# A minibinder for a YceI-like protein, side chain by side chain

The target is a bacterial lipid/polyisoprenoid-binding YceI-like domain-containing protein.

Target sequence: MKLTIIFLFILVSLSAQEYQVDKAKENLVKFISDAPIESFEGTTNNIDGYLYLTSFDDLTKNQLYFEVDLNTLDTGIGLRNRHMRENYLETEKYRYAFFDGKIIEIKQEKDNEYSVLVEGDMNIHGKTKKLSISGKIINEKDLLRVKTNFDVSLSDYEVEIPKLMFMKINEVIKLELNFYLKRFESN

Starting binder: MSEKTAKKLAKRLKDIVQDFVDLVKRKKKKSSKPGSKNIKDYVSEQDFRRFLQKLKVFKLIVEIALE

Co-folded model of the target and the binder:
């Protein structure tokens, strides 16, 4: 009995978990921009990155990184997409938004569901800001689904706030992410 | 650390480096500045960041293996 418990604990410690975005899945990054005259959304499926952790019960060594190709943002209007790329995000120079961080809190809510708090550095438009982001990780058989909602302020990243007929777009942008991670096999 | 684990770690590092070398070779082939010895003329900031992220994970794996 004691030997079996020790063996199981050792196996958990040696089976650190590495996950990568499953690019074959319907990954979604959505931003929502509201303004008095104009409200619009932009989406992309082009998110990539990884999560590495010892286990969901052990946060002592963990790391995550995610990046979004801003050239792939689609608002449904080609001219608006070009303005965002060229005039505001300047994606020829700052093509990717990326986040580099760690899980600092994790709570199992159900057998297959974890609530997480992540802290790290968000880089948008060549500017870095520290953020704490809450999210959920849901174990769906061979995949993890990641869901999170958070806000960013365009002024924090020195993104010029567009004006239309004397009205500014809301500098606070709402983000909705829903994407998938698959176990990475390093053999 | 066992010899088997050490061989797996060495292979992983070799693969990370080889993948980056192969990337540089592909970028040189397509470059508008052929013959330049400055790697930044061929490799984007994103390519470097992806490479460094793989090394960052590798470092954590080694730290765990060394206990």
């Amino acid at each position: 009995m004691k030997l079996t418990i020790i063996f199981l604990f050792i196996l958990v410690s040696l089976s650190a978990q590495e996950y990568q975005v499953d690019k074959a899945k319907e990954n979604l990054v959505k931003f929502i921009s509201d303004a008095p005259i104009e409200s619009f959304e932009g989406t992309t499926n082009n998110i990539d990155g990884y999560l590495y952790l010892t286990s969901f019960d052990d946060l002592t060594k963990n790391q995550l990184y995610f990046e979004v190709d801003l050239n792939t943002l689609d608002t449904g209007i080609g001219l608006r997409n070009r303005h965002m790329r060229e005039n505001y995000l300047e994606t020829e120079k700052y093509r990717y938004a990326f986040f580099d961080g760690k899980i600092i809190e994790i709570k199992q809510e159900k057998d297959n569901e974890y609530s997480v708090l992540v802290e790290g550095d968000m880089n948008i438009h060549g500017k870095t800001k520290k953020l704490s982001i809450s999210g959920k990780i849901i174990n769906e058989k061979d995949l993890l689904r990641v869901k999170t909602n958070f806000d960013v302020s365009l002024s924090d990243y020195e993104v010029e706030i567009p004006k239309l007929m004397f009205m500014k777009i809301n500098e606070v942008i709402k983000l909705e992410l829903n994407f998938y991670l698959k176990r990475f096999e390093s053999n | 650390m066992s010899e088997k684990t050490a061989k797996k770690l060495a292979k992983r590092l070799k693969d990370i480096v080889q993948d980056f070398v192969d990337l540089v070779k592909r970028k040189k082939k397509k470059s508008s500045k052929p013959g330049s010895k400055n790697i930044k003329d061929y490799v984007s900031e994103q390519d470097f960041r992806r490479f460094l992220q793989k090394l960052k994970v590798f470092k954590l794996i080694v730290e765990i293996a060394l206990e």

All structures and outcomes here are computed predictions, and none has been confirmed by experiment.

## Helix 2 and the target's aromatic residues

Q: Binder R49, on helix 2, hydrogen-bonds to target Y65 and lies against both Y65 and F98. What does R49W do?

A: Predicted binding is greatly reduced, and the binder can no longer be placed reliably. A ring might seem suited to aromatic neighbors, but tryptophan probably cannot reproduce arginine's flexible reach and hydrogen bond.

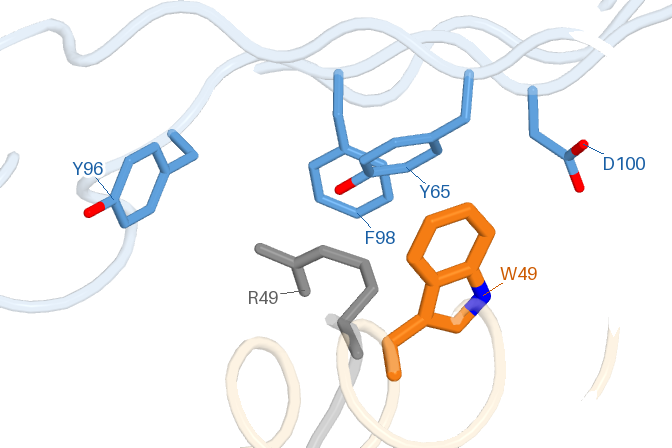
R49W near target Y65, Y96, F98 and D100, with the old side chain gray, the new one orange and target residues blue. These views use one predicted model apiece and draw its polar contacts as dashes; the text follows the consensus of the predictions, so the two can differ.

Q: Farther along the helix, binder L60 rests on target Y52. How does L60Y fare?

A: It is computed to be unfavorable. No dependable arrangement of the complex emerges, so we can only infer that tyrosine is too long or too polar for the leucine's place.

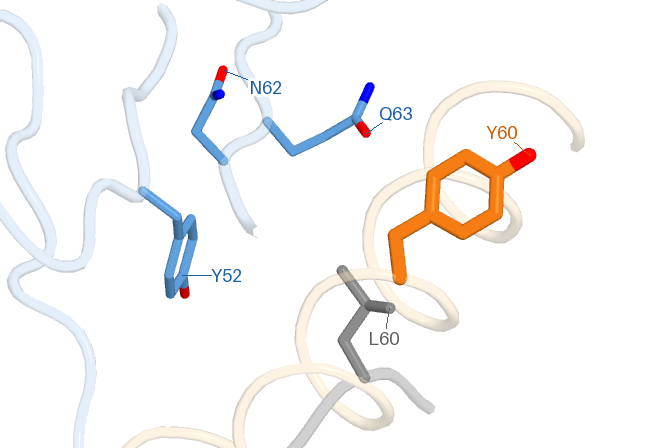
L60Y beside target Y52, N62 and Q63.

Q: Binder I61 also touches target Y52. What about I61M?

A: Predicted binding is improved, and this variant becomes the baseline for further mutations. Methionine keeps the Y52 contact, while binder Q46 gains packing against target E67 and binder R50 adds a salt bridge to target D48. An unbranched, flexible side chain may let the helix settle better on the target's strands.

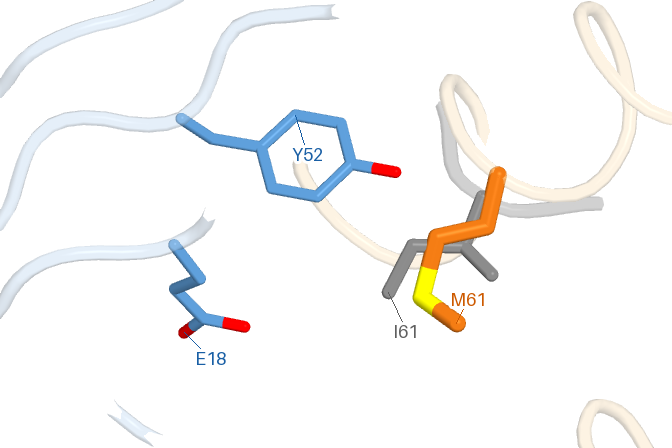
I61M with target E18 and Y52.

## Helix 1 and the middle of helix 2

Q: Binder K8, on helix 1, has no lasting contact with the target. Does K8Y matter?

A: Yes, it is computed to be strongly unfavorable, leaving the binder's position uncertain. The contacts do not explain why.

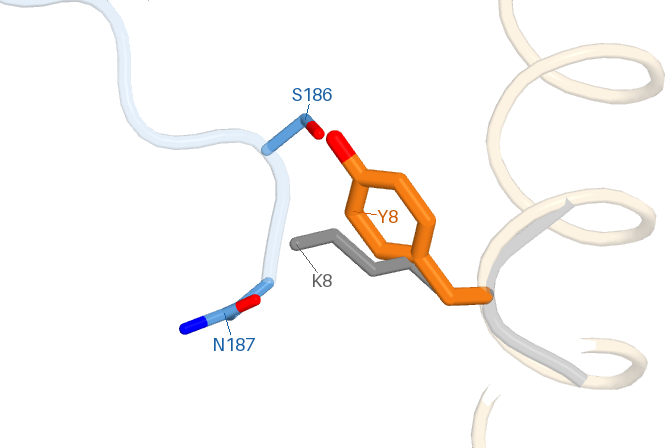
K8Y near target S186 and N187, with the variant laid onto the earlier design's pose.

Q: With M61 in the baseline, binder L60 touches target Y52, K61, N62 and Q63. What does L60Y do in this setting?

A: Predicted binding is reduced again, this time sharply, and no trustworthy placement results. The leucine is closely surrounded, which suggests little room for a ring.

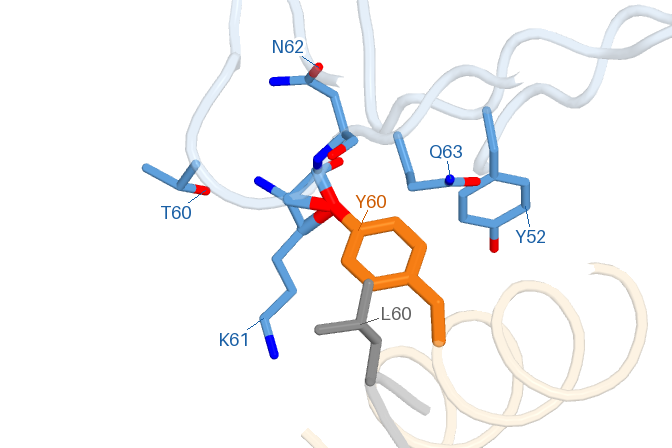
L60Y among target Y52, T60, K61, N62 and Q63.

Q: Binder K56, on helix 2, leans on target Q63 and forms a salt bridge with D100. What follows from reversing its charge with K56E?

A: The mutation is computed to be highly unfavorable, with no well-defined complex. Glutamate would face the target's aspartate, likely turning an attraction into a repulsion.

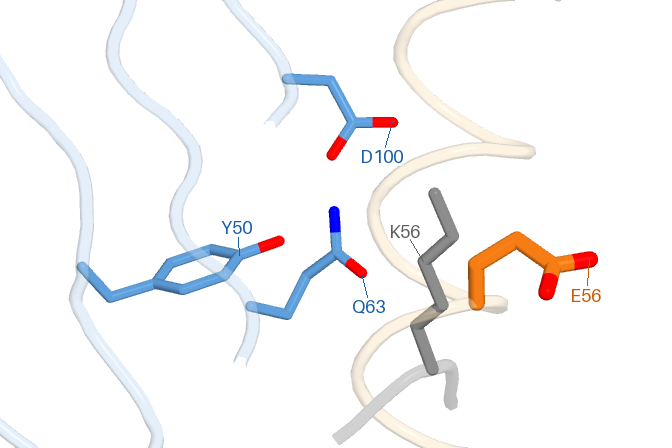
K56E with target Y50, Q63 and D100.

Q: On helix 1, binder K11 touches target N187, while binder D15 has no regular partner on the target. What happens with K11V+D15N?

A: The pair is computed to be favorable and joins M61 in the baseline. Neither new residue holds a steady target contact, and the Q46 packing and R50 salt bridge that came with I61M disappear. The contacts therefore leave the gain unexplained, and neither mutation can be credited alone.

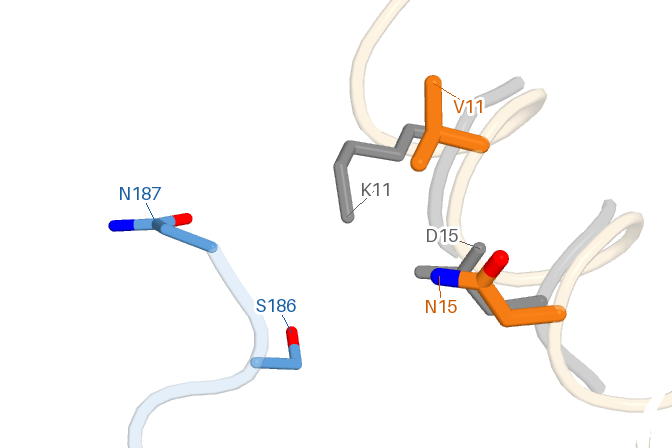
K11V+D15N with target S186 and N187.

Q: Binder Q53, on helix 2, hydrogen-bonds to target Y50 and D100 and sits against Y50 and Y65. How does Q53H compare?

A: Predicted binding is greatly reduced. Histidine keeps the Y50 hydrogen bond and touches both tyrosines, and binder E63 gains packing against target K61. However, the ring only rests against target D100, without a hydrogen bond. Glutamine's ability to link two polar partners is probably what is missed.

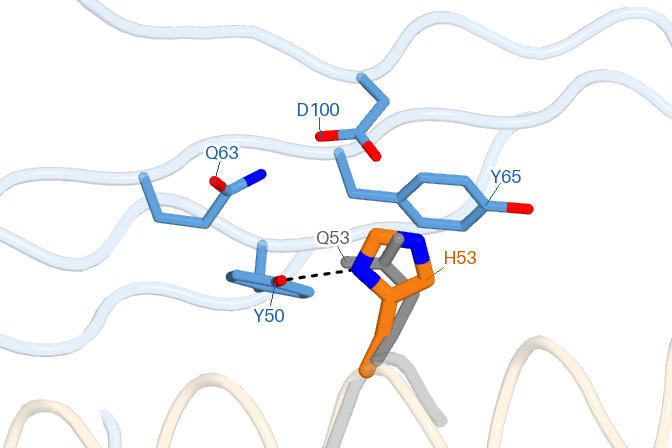
Q53H among target Y50, Q63, Y65 and D100.

## The patch around target Y52

Q: Binder L60 now contacts target Y52 and Q63, and binder E63 makes a salt bridge with target K61. What is the effect of L60F+E63F?

A: This variant is computed to be strongly unfavorable, and its docking is unresolved. A ring at 60 may crowd the site, as suspected for tyrosine, while F63 cannot form a salt bridge. Either mutation, or both, could be responsible.

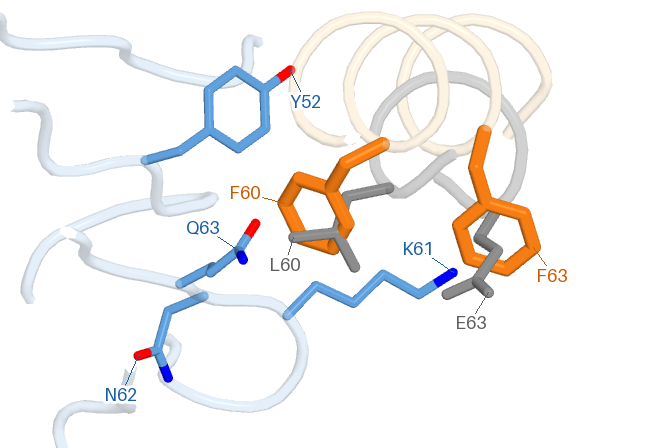
L60F+E63F with target Y52, K61, N62 and Q63.

Q: Binder I64, near the end of helix 2, nestles against target Y52 and K61. Where does I64F lead?

A: To a large reduction in predicted binding, without a reliable bound position. Both side chains are hydrophobic, so the likely difficulty is the size and shape of the flat ring.

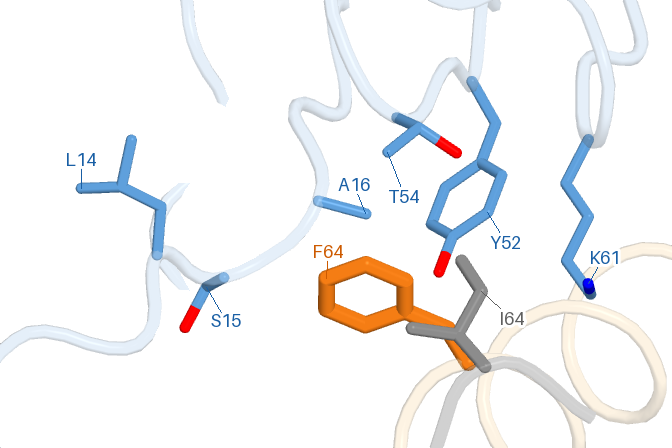
I64F near target A16, Y52, T54 and K61.

Q: Binder V57 lies against the rings of target Y50 and Y52. What comes of V57T, which swaps a methyl group for a hydroxyl?

A: Predicted binding is steeply reduced, and the binder finds no convincing placement. Since the shape hardly changes, the cost probably comes from burying a polar group where a nonpolar one met the rings.

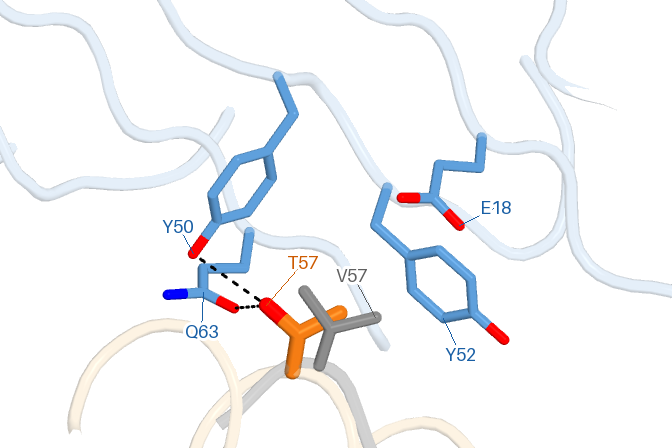
V57T with target E18, Y50, Y52 and Q63.

Q: Return to binder I64 and its target neighbors Y52 and K61. How does I64W behave?

A: It is computed to be very unfavorable, and the geometry of the complex is uncertain. Phenylalanine and tryptophan give the same result, supporting the inference that this spot suits a compact aliphatic side chain.

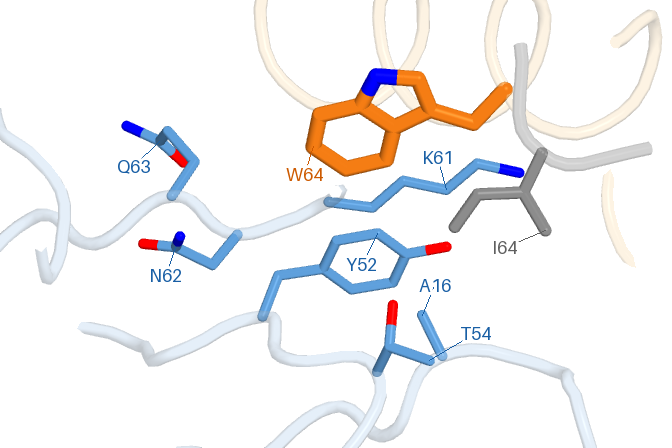
I64W near target A16, Y52, T54 and K61.

## Around target E67 and along helix 2

Q: Binder R50 forms a salt bridge with target E67. Does R50K make a difference?

A: Predicted binding is essentially unchanged, so the baseline keeps arginine. Lysine forms salt bridges with target D48 and E67, and both it and binder Q46 press against E67. Either positive side chain seems to serve this acidic patch, and more contacts need not mean a better design.

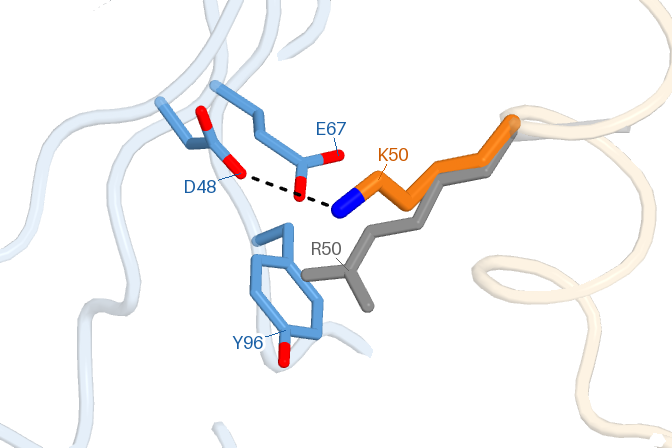
R50K with target D48, E67 and Y96.

Q: One turn away, binder Q46 hydrogen-bonds to target E67 and touches Y96. What does Q46H bring?

A: Predicted binding is improved, and H46 enters the baseline. Histidine preserves both interactions and adds packing against E67. Binder R50 also regains its salt bridge to target D48 and now lies against Y65 and E67. The ring plausibly offers a broader contact surface while still donating a hydrogen bond.

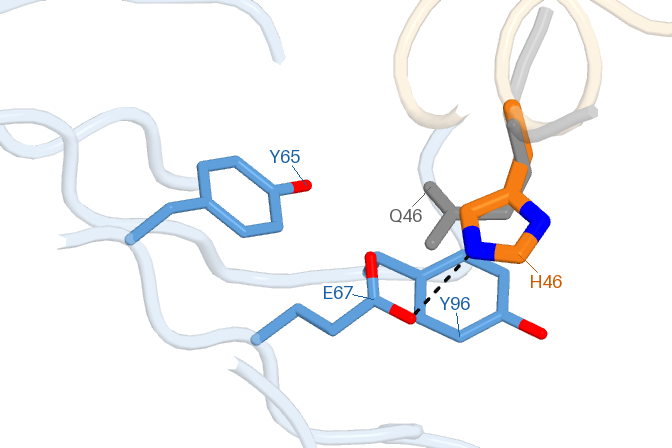
Q46H beside target Y65, E67 and Y96.

Q: Binder R49 still hydrogen-bonds to target Y65 and rests on Y65 and F98, while binder L60 touches target Y52 and N62. What results from R49N+L60R?

A: The pair is computed to be unfavorable and is not kept. The binder shifts: N49 has no stable target contact, and R60 hydrogen-bonds to the backbone of target T60 and touches Q63. Binder H46 loses target E67 and Y96. On helix 1, K8 now meets target F184 and forms a salt bridge with E185, and binder L9 reaches target Y52. These new contacts apparently fail to replace the old ones, though the two mutations' effects cannot be separated.

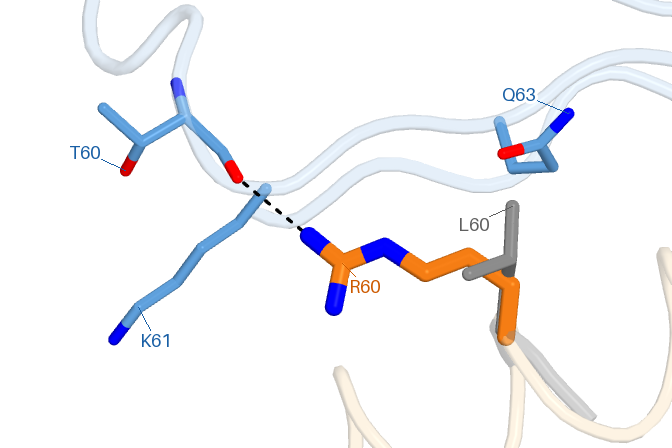
L60R near target T60, K61 and Q63, with the old binder laid onto the new pose.

## The whole interface

The best design carries K11V+D15N+Q46H+I61M. Its predicted binding is greatly improved over the start, and its interface is modelled with confidence.

Final binder: MSEKTAKKLAVRLKNIVQDFVDLVKRKKKKSSKPGSKNIKDYVSEHDFRRFLQKLKVFKLMVEIALE

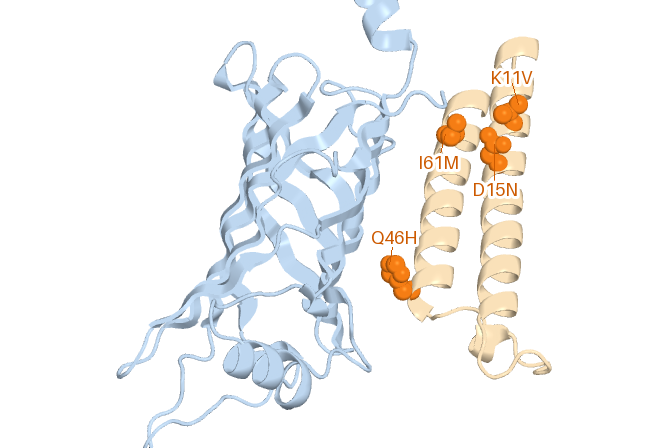
The final complex, with the target pale blue, the binder pale orange and side chains that differ from the start as orange spheres.

The predictions favor a helix laid across the target's tyrosine-rich strands. Around target Y50 and Y52, they favor nonpolar, nonaromatic binder side chains: V57, L60, M61 and I64. Methionine is preferred to isoleucine at 61, whereas rings at 60 or 64 and a hydroxyl at 57 are best avoided.

Elsewhere on that helix, they favor matched hydrogen bonds and charges. Binder H46 pairs with target E67, R49 with target Y65, and Q53 with target Y50 and D100. Replacing glutamine with histidine is favored at 46, where the hydrogen bond survives, and disfavored at 53, where one is lost. Binder position 50 takes arginine or lysine opposite target D48 and E67. Binder K56, E63 and, from helix 1, R12 complement target D100, K61 and E18, respectively.

On helix 1, the predictions favor V11 and N15 together and disfavor tyrosine at 8, for reasons the contacts do not reveal. They also argue against giving up R49 or placing an acid at 56. Although this target surface is rich in aromatic rings, every variant that adds phenylalanine, tyrosine or tryptophan to the binder has reduced predicted binding.